Substitutions in a minibinder directed at the chemotaxis protein methyltransferase CheR

The target was the chemotaxis protein methyltransferase CheR from Gemmataceae, possibly a single domain of it.

Target sequence: MSPGPVTLRVLVVDDNRDAADTLADLLRLYGADVRACYSAETALAQLGTFDFQAAILDIHMPGVDGCELAQRLRAATPARLLLVALTGVSDDAARRRTAEAGFDLHLTKASASDILVAALAAFGRWLVENRPADDHHFDDTSRAPN

Starting binder sequence: MKDKVTKEEIEKYKKKVEEKYKKGGKNKSKESLKATLEAFESFKITFEVRKKSPNENDRRRAMSYPAEIMKEIYELLQ

Predicted starting complex, target first:
Amino acid sequence: MSPGPVTLRVLVVDDNRDAADTLADLLRLYGADVRACYSAETALAQLGTFDFQAAILDIHMPGVDGCELAQRLRAATPARLLLVALTGVSDDAARRRTAEAGFDLHLTKASASDILVAALAAFGRWLVENRPADDHHFDDTSRAPN
Amino acid sequence: MKDKVTKEEIEKYKKKVEEKYKKGGKNKSKESLKATLEAFESFKITFEVRKKSPNENDRRRAMSYPAEIMKEIYELLQ
Repeated sequence: MSPGPVTLRVLVVDDNRDAADTLADLLRLYGADVRACYSAETALAQLGTFDFQAAILDIHMPGVDGCELAQRLRAATPARLLLVALTGVSDDAARRRTAEAGFDLHLTKASASDILVAALAAFGRWLVENRPADDHHFDDTSRAPN
Repeated sequence: MKDKVTKEEIEKYKKKVEEKYKKGGKNKSKESLKATLEAFESFKITFEVRKKSPNENDRRRAMSYPAEIMKEIYELLQ
């Protein structure tokens, strides 16, 4: 593996704190700016404060279903958000459910890290090469005319 | 739009991975090949779902960055 840097803002969501923190640390080693969240509610709160370009969700969390969380994130960012499901379930019905929820990629936790890093790196390059002309994000609202 | 080309790329990569997996690579190689095959099956299903979506953003997304991601994942096998 010869990964380029992962120059992305990434959200990691997993109610298992050790799993979330471990994945966040891995991605930071590749250069990502990562926020780890341990609930769907905390993850949704990031939409206004952290302009994340990718989100990696454990499907099985207490409370809000991970697929429901994905639907909400995709609705908020329809085109320029990479959504990855991490799960222990790998049958085709599960893959169809996550695809319908708005996930781009469905990975098992056991084998995911090289593939995940590659996916994020490739998406980051795609974002640079395909910037929207009129919906460019900024750190503040100084360019928003009324 | 290169819709047909993207679909063909998914199947091409998936077949290459399946051939390597069926040949029974080394222990580490076999685990890596299995994970890659599962990722490509995920891309295939996602493409099918999104291409048929009534939402235009879903259809546009299906034809955008997934191809670049699949290429990068395939390069892990090289």

All structures and binding outcomes described here were predicted computationally, and none was measured in an assay.

Introduced into the starting binder, Arg61→Lys in helix 3 was a predicted setback. Arg61 had formed a salt bridge with target Asp104, hydrogen-bonded to the backbone of target Pro78 and lain against target Arg74 despite their like charges. Lysine only grazed target Ala79, and binder Asn57, Ser64 and Leu76 also lost contacts. Positive charge alone was apparently insufficient without arginine's reach and branched hydrogen-bonding group.

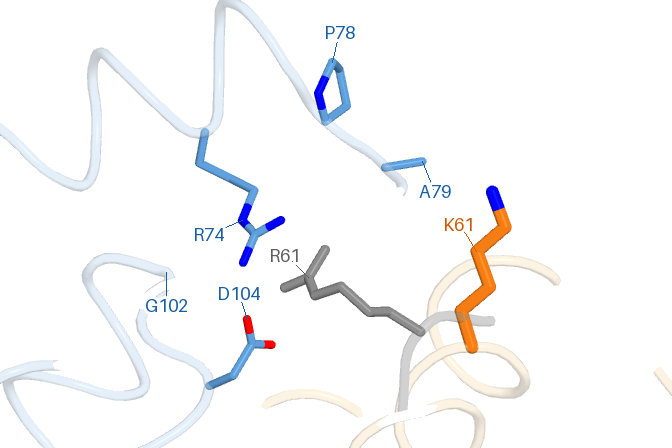
Arg61→Lys is shown with target Arg74, Pro78, Ala79 and Asp104, with the old side chain gray, the new one orange and target residues blue. Throughout, dashed lines are the polar contacts of just the one model drawn; the discussion ignores those that don't recur across predictions.

If tested, Glu41→Leu in helix 2 would be expected to come out about level with the parent sequence. Leucine kept the packing against target Arg95 and removed a negative charge close to target Asp92. That repulsion seemed to have cost little, and the substitution was not retained.

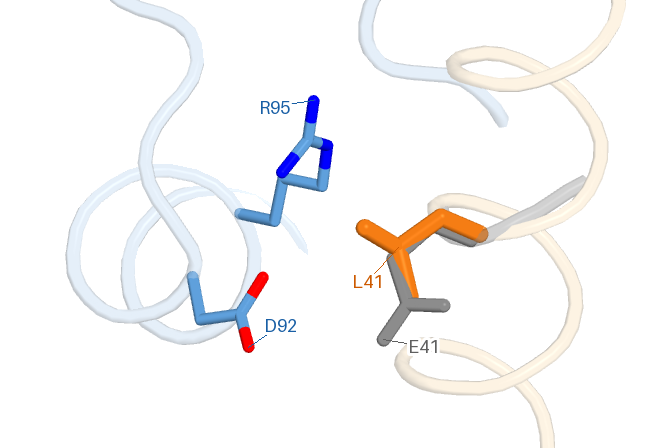
Glu41→Leu is shown with target Asp92 and Arg95.

Ile69→Val in helix 3 was likely a setback. Isoleucine had rested on target Leu82, Ala119 and Ala122, whereas valine reached only the alanines. The smaller side chain probably left this hydrophobic patch underfilled.

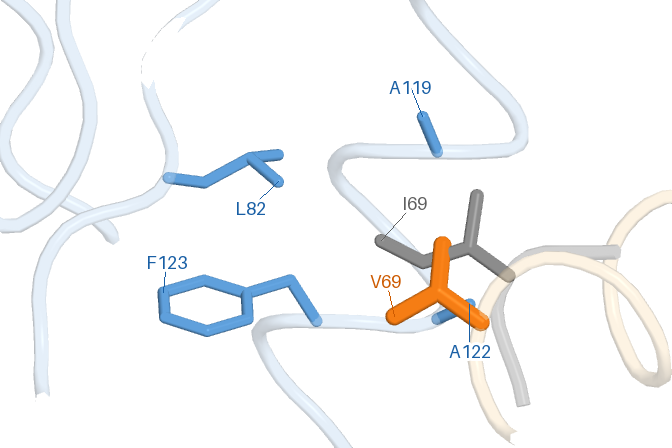
Ile69→Val is shown with target Leu82, Ala119, Ala122 and Phe123.

Against the target, the Phe43→Lys design was predicted to perform far worse than the parent sequence. Phe43, in helix 2, had packed against target Leu105, and with lysine the complex could no longer be modelled reliably. A charge was presumably ill suited to this nonpolar site, although disruption of the binder's own packing was also possible.

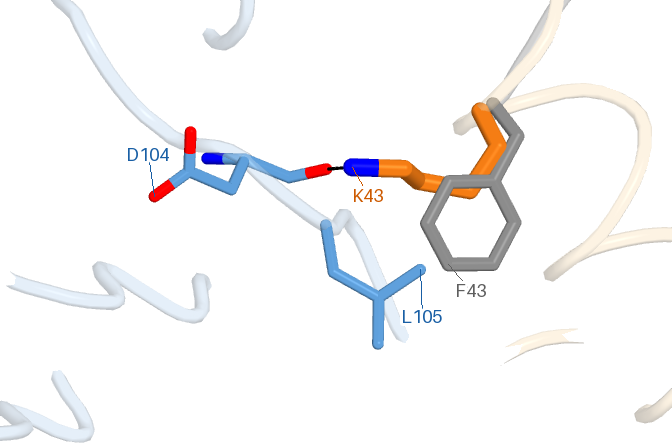
Phe43→Lys is shown with target Asp104 and Leu105.

The computed effect of Glu48→Asp in helix 2 was to leave binding much as it was. The shorter aspartate gave up the salt bridge with target Arg96 and found no stable partner, suggesting that this ion pair contributed little. Glu48 was kept.

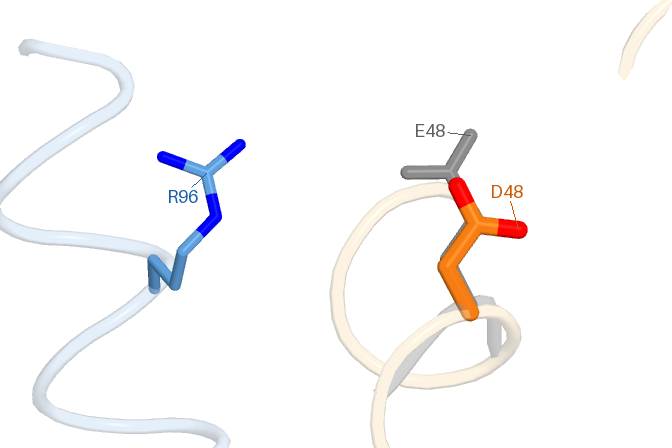
Glu48→Asp is shown with target Arg96.

Introduced into helix 2, Thr46→Tyr was a roughly neutral change for predicted binding. Threonine had touched only target Asp104, while tyrosine spread across target Arg95, Thr98, Ala99 and Phe103 through His106 and hydrogen-bonded to Thr98. Binder Arg50 meanwhile lost its bond to the backbone of target Gly102. The broader footprint brought no clear benefit, and threonine remained.

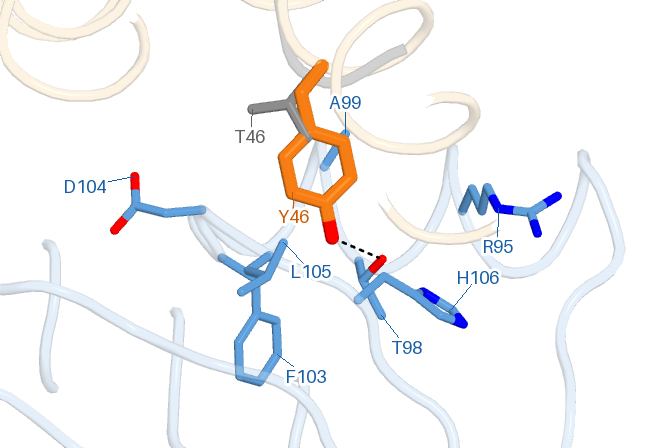
Thr46→Tyr is shown with target Arg95, Thr98, Ala99 and Phe103 through His106.

In a test, Ile69→Leu would be expected to fall behind the parent sequence. Of isoleucine's partners on the target, leucine kept Ala119 but lost Leu82 and Ala122, and binder Tyr65 lost its hydrogen bond to the backbone of target Leu81. Because leucine matches isoleucine in size, this result and that for valine suggested that the site depended on shape as well as bulk.

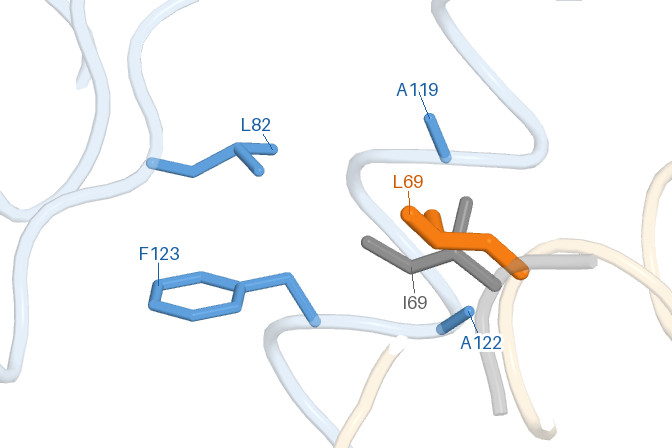
Ile69→Leu is shown with target Leu82, Ala119, Ala122 and Phe123.

Glu72→Tyr in helix 3 likely made little difference and was not adopted. Glutamate had packed on target Ala118 and Ala122 and formed a salt bridge with target Arg125. Tyrosine lay against these residues and target Ala121, and hydrogen-bonded to the backbone of target Gly4. These gains may have offset the loss of both the salt bridge and the contact between binder Ile69 and target Leu82.

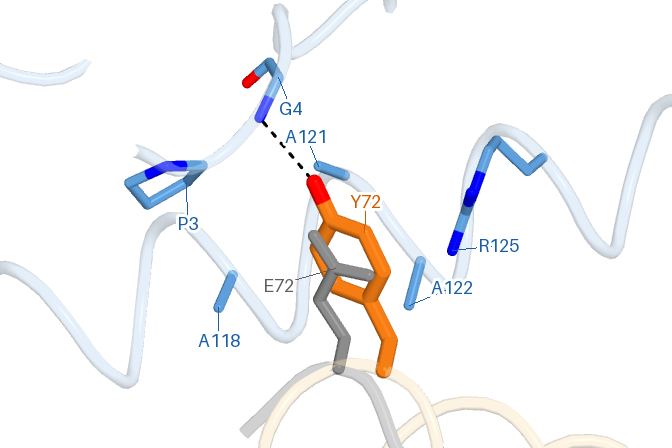
Glu72→Tyr is shown with target Gly4, Ala118, Ala121, Ala122 and Arg125.

Against the target, the Ser42→Gln design performed far worse than the parent sequence in the prediction. Ser42, in helix 2, had packed against target His106 and hydrogen-bonded to its backbone. Glutamine still touched His106 but bonded to the backbone of target Arg95 instead, while binder Ala35 and Ile45 lost contact with target Ser111 and Asp92, respectively. The side chain was probably too long to let the helix sit as before.

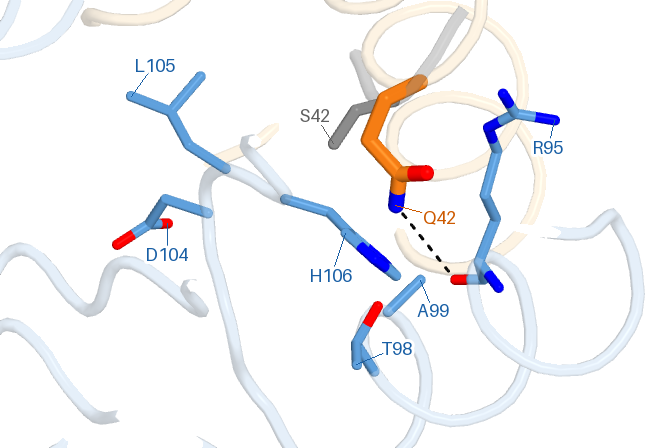
Ser42→Gln is shown with target Arg95 and Asp104 through His106.

The modelled effect of Arg50→Tyr in helix 2 was to leave binding about the same. Tyrosine preserved the hydrogen bonds to the backbone of target Gly102 and Phe103 and added one to target Asp104, whose backbone also gained a bond from binder Thr46. However, binder Arg61 lost its salt bridge to that aspartate, and binder Phe43 left target Leu105. The exchanges appeared to cancel, and Arg50 was kept.

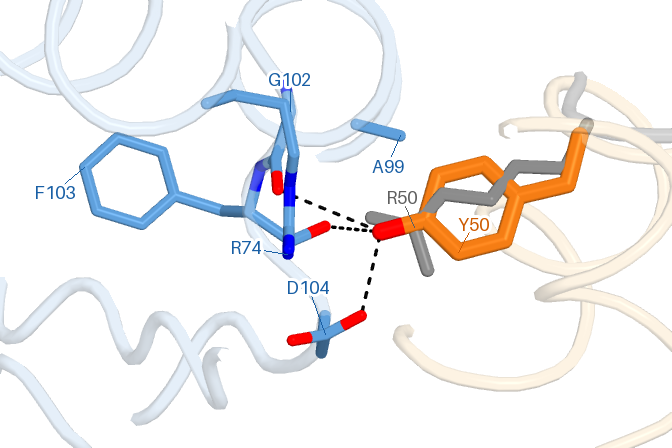
Arg50→Tyr is shown with target Arg74 and Gly102 through Asp104.

Introduced into helix 3, Tyr65→Arg was a large predicted setback. Tyrosine had packed among target Leu82, Asp104, Phe123 and Trp126, hydrogen-bonding to Asp104 and the backbone of target Leu81. Arginine formed a salt bridge with Asp104 and bonded to the backbone of target Ala79, but kept only Phe123 among the hydrophobic partners and approached the like-charged target Arg74. Binder Ile69 and Leu76 also lost packing. An ion pair apparently could not replace a well-seated aromatic ring.

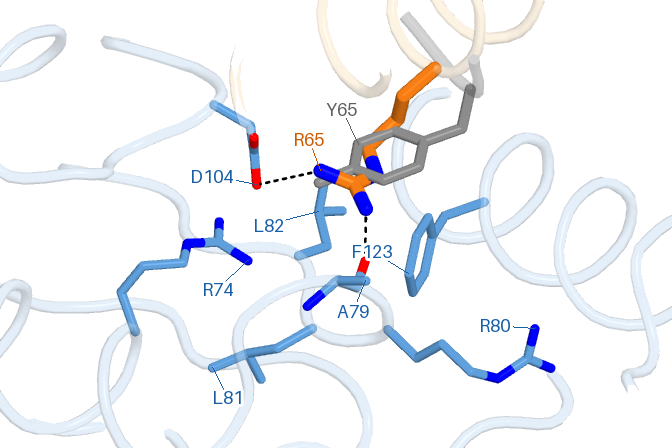
Tyr65→Arg is shown with target Arg74, Leu81, Leu82, Asp104 and Phe123.

If tested, Ser42→Asn would be expected to come out ahead of the parent sequence. Asparagine kept serine's packing and backbone hydrogen bond at target His106 and also reached target Leu105, although binder Ala35, Phe43 and Thr46 lost contacts. Being shorter than glutamine, it could plausibly fit an amide against this target strand without losing the original bond. This design became the parent sequence.

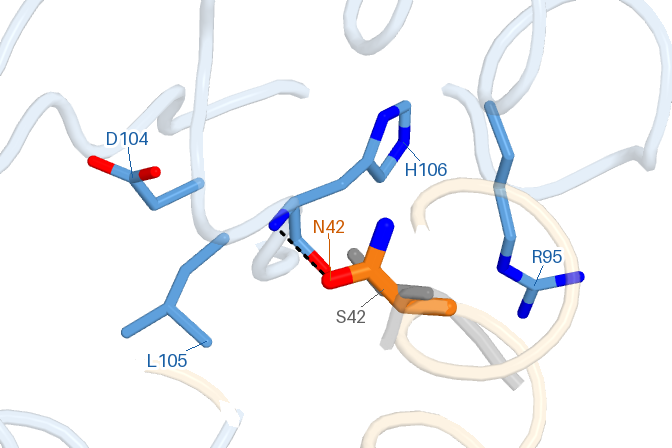
Ser42→Asn is shown with target Arg95 and Asp104 through His106.

Glu75→His in helix 3 was likely a setback. Glutamate had touched target Met1, whereas histidine had no persistent partner. Since binder Phe43 and Ser64 regained contact with target Leu105 and Trp126, respectively, the contacts did not clearly account for the decline.

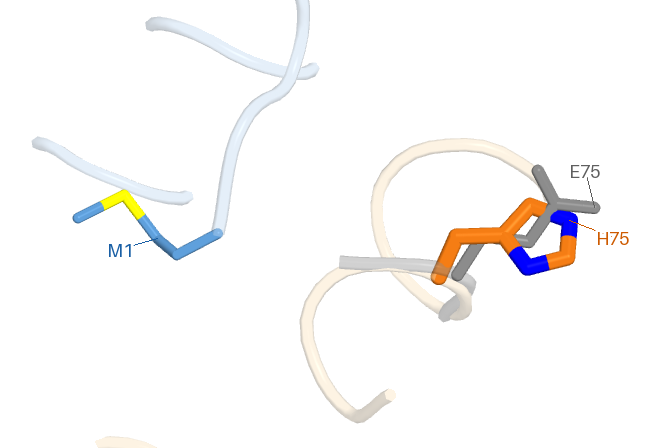
Glu75→His is shown with target Met1.

Against the target, the Ala39→Gln design was predicted to perform better than the parent sequence. Ala39, in helix 2, had made no stable contact in that parent. Glutamine packed against target Leu107 and Ile115 and took over the hydrogen bond to the backbone of target His106, while binder Asn42 left Leu105 and His106 to bond with the backbone of target Asp104. The paired amides probably secured a longer stretch of the strand. This design, carrying both substitutions, became the parent sequence.

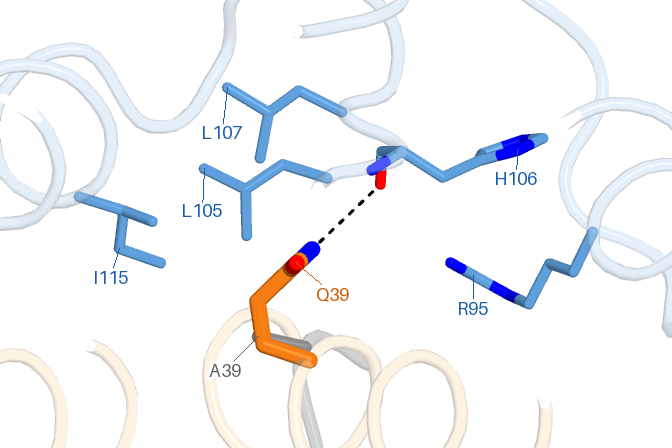
Ala39→Gln is shown with target Leu105, His106, Leu107 and Ile115.

The predicted effect of Val49→Gln in helix 2 was to weaken binding greatly. Valine had packed against target Ala99 and Glu100, and glutamine retained only Ala99. The binder shifted, Gln39 and Asn42 lost their bonds to the target backbone, and Asn42 turned toward target Arg95. A compact nonpolar side chain here may have helped hold the helix in register.

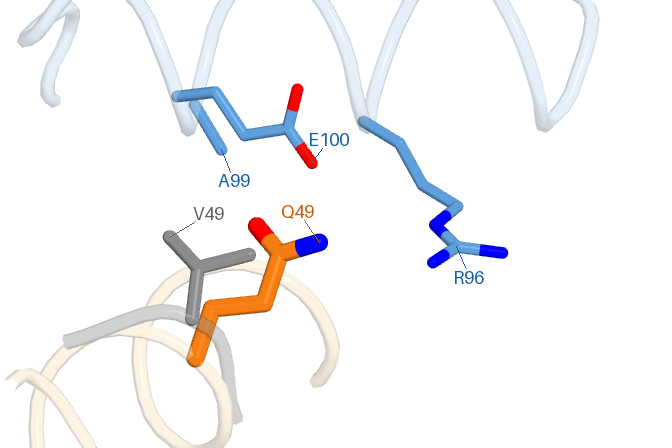
Val49→Gln is shown with target Arg96, Ala99 and Glu100.

Introduced into helix 2, Ala35→Ile was a large setback for predicted binding. Alanine had only brushed target Ile115, while isoleucine packed against target Ser111. Binder Asn42 exchanged its bond to the backbone of target Asp104 for bonds to target Arg95 and the His106 backbone. The added bulk may have disturbed the seating of the helix, although the contacts only partly explained so large a decline.

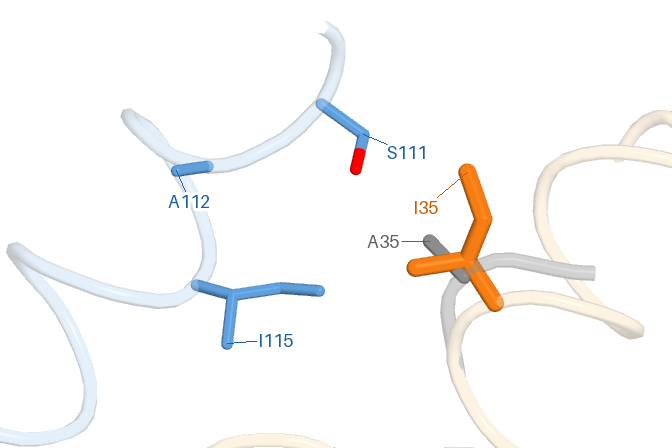
Ala35→Ile is shown with target Ser111, Ala112 and Ile115.

The best design overall was Ala39→Gln/Ser42→Asn, which was predicted to bind far better than the starting binder and had a confidently modelled interface.

Final binder sequence: MKDKVTKEEIEKYKKKVEEKYKKGGKNKSKESLKATLEQFENFKITFEVRKKSPNENDRRRAMSYPAEIMKEIYELLQ

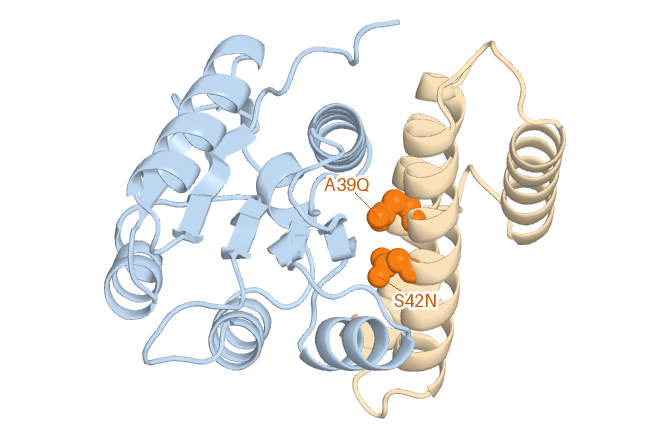
The final complex is shown with the target pale blue, the binder pale orange and the side chains that differ from the start as orange spheres.

On binder helix 2, the predictions favored amides of suitable length for bonding to the target backbone: Gln39 at His106 and Asn42 at Asp104. They also favored a small residue at position 35, phenylalanine over lysine at 43, and compact, nonpolar Val49 against target Ala99 and Glu100. On helix 3, they favored Arg61 for bridging target Asp104 and the Pro78 backbone, aromatic Tyr65 among target Leu82, Phe123 and Trp126, and the particular shape of Ile69 against target Leu82 and Ala119. Binder Ile45, Ile73 and Leu76 supplied further packing but were not varied.

Binder positions 41, 46, 48, 50 and 72 tolerated the replacements tried, and extra contacts there brought no clear predicted gain. The changes to avoid, according to the predictions, were positive charge at 43 or 65, glutamine at 42 or 49, added bulk at 35, histidine at 75, and even conservative replacements of Arg61 or Ile69.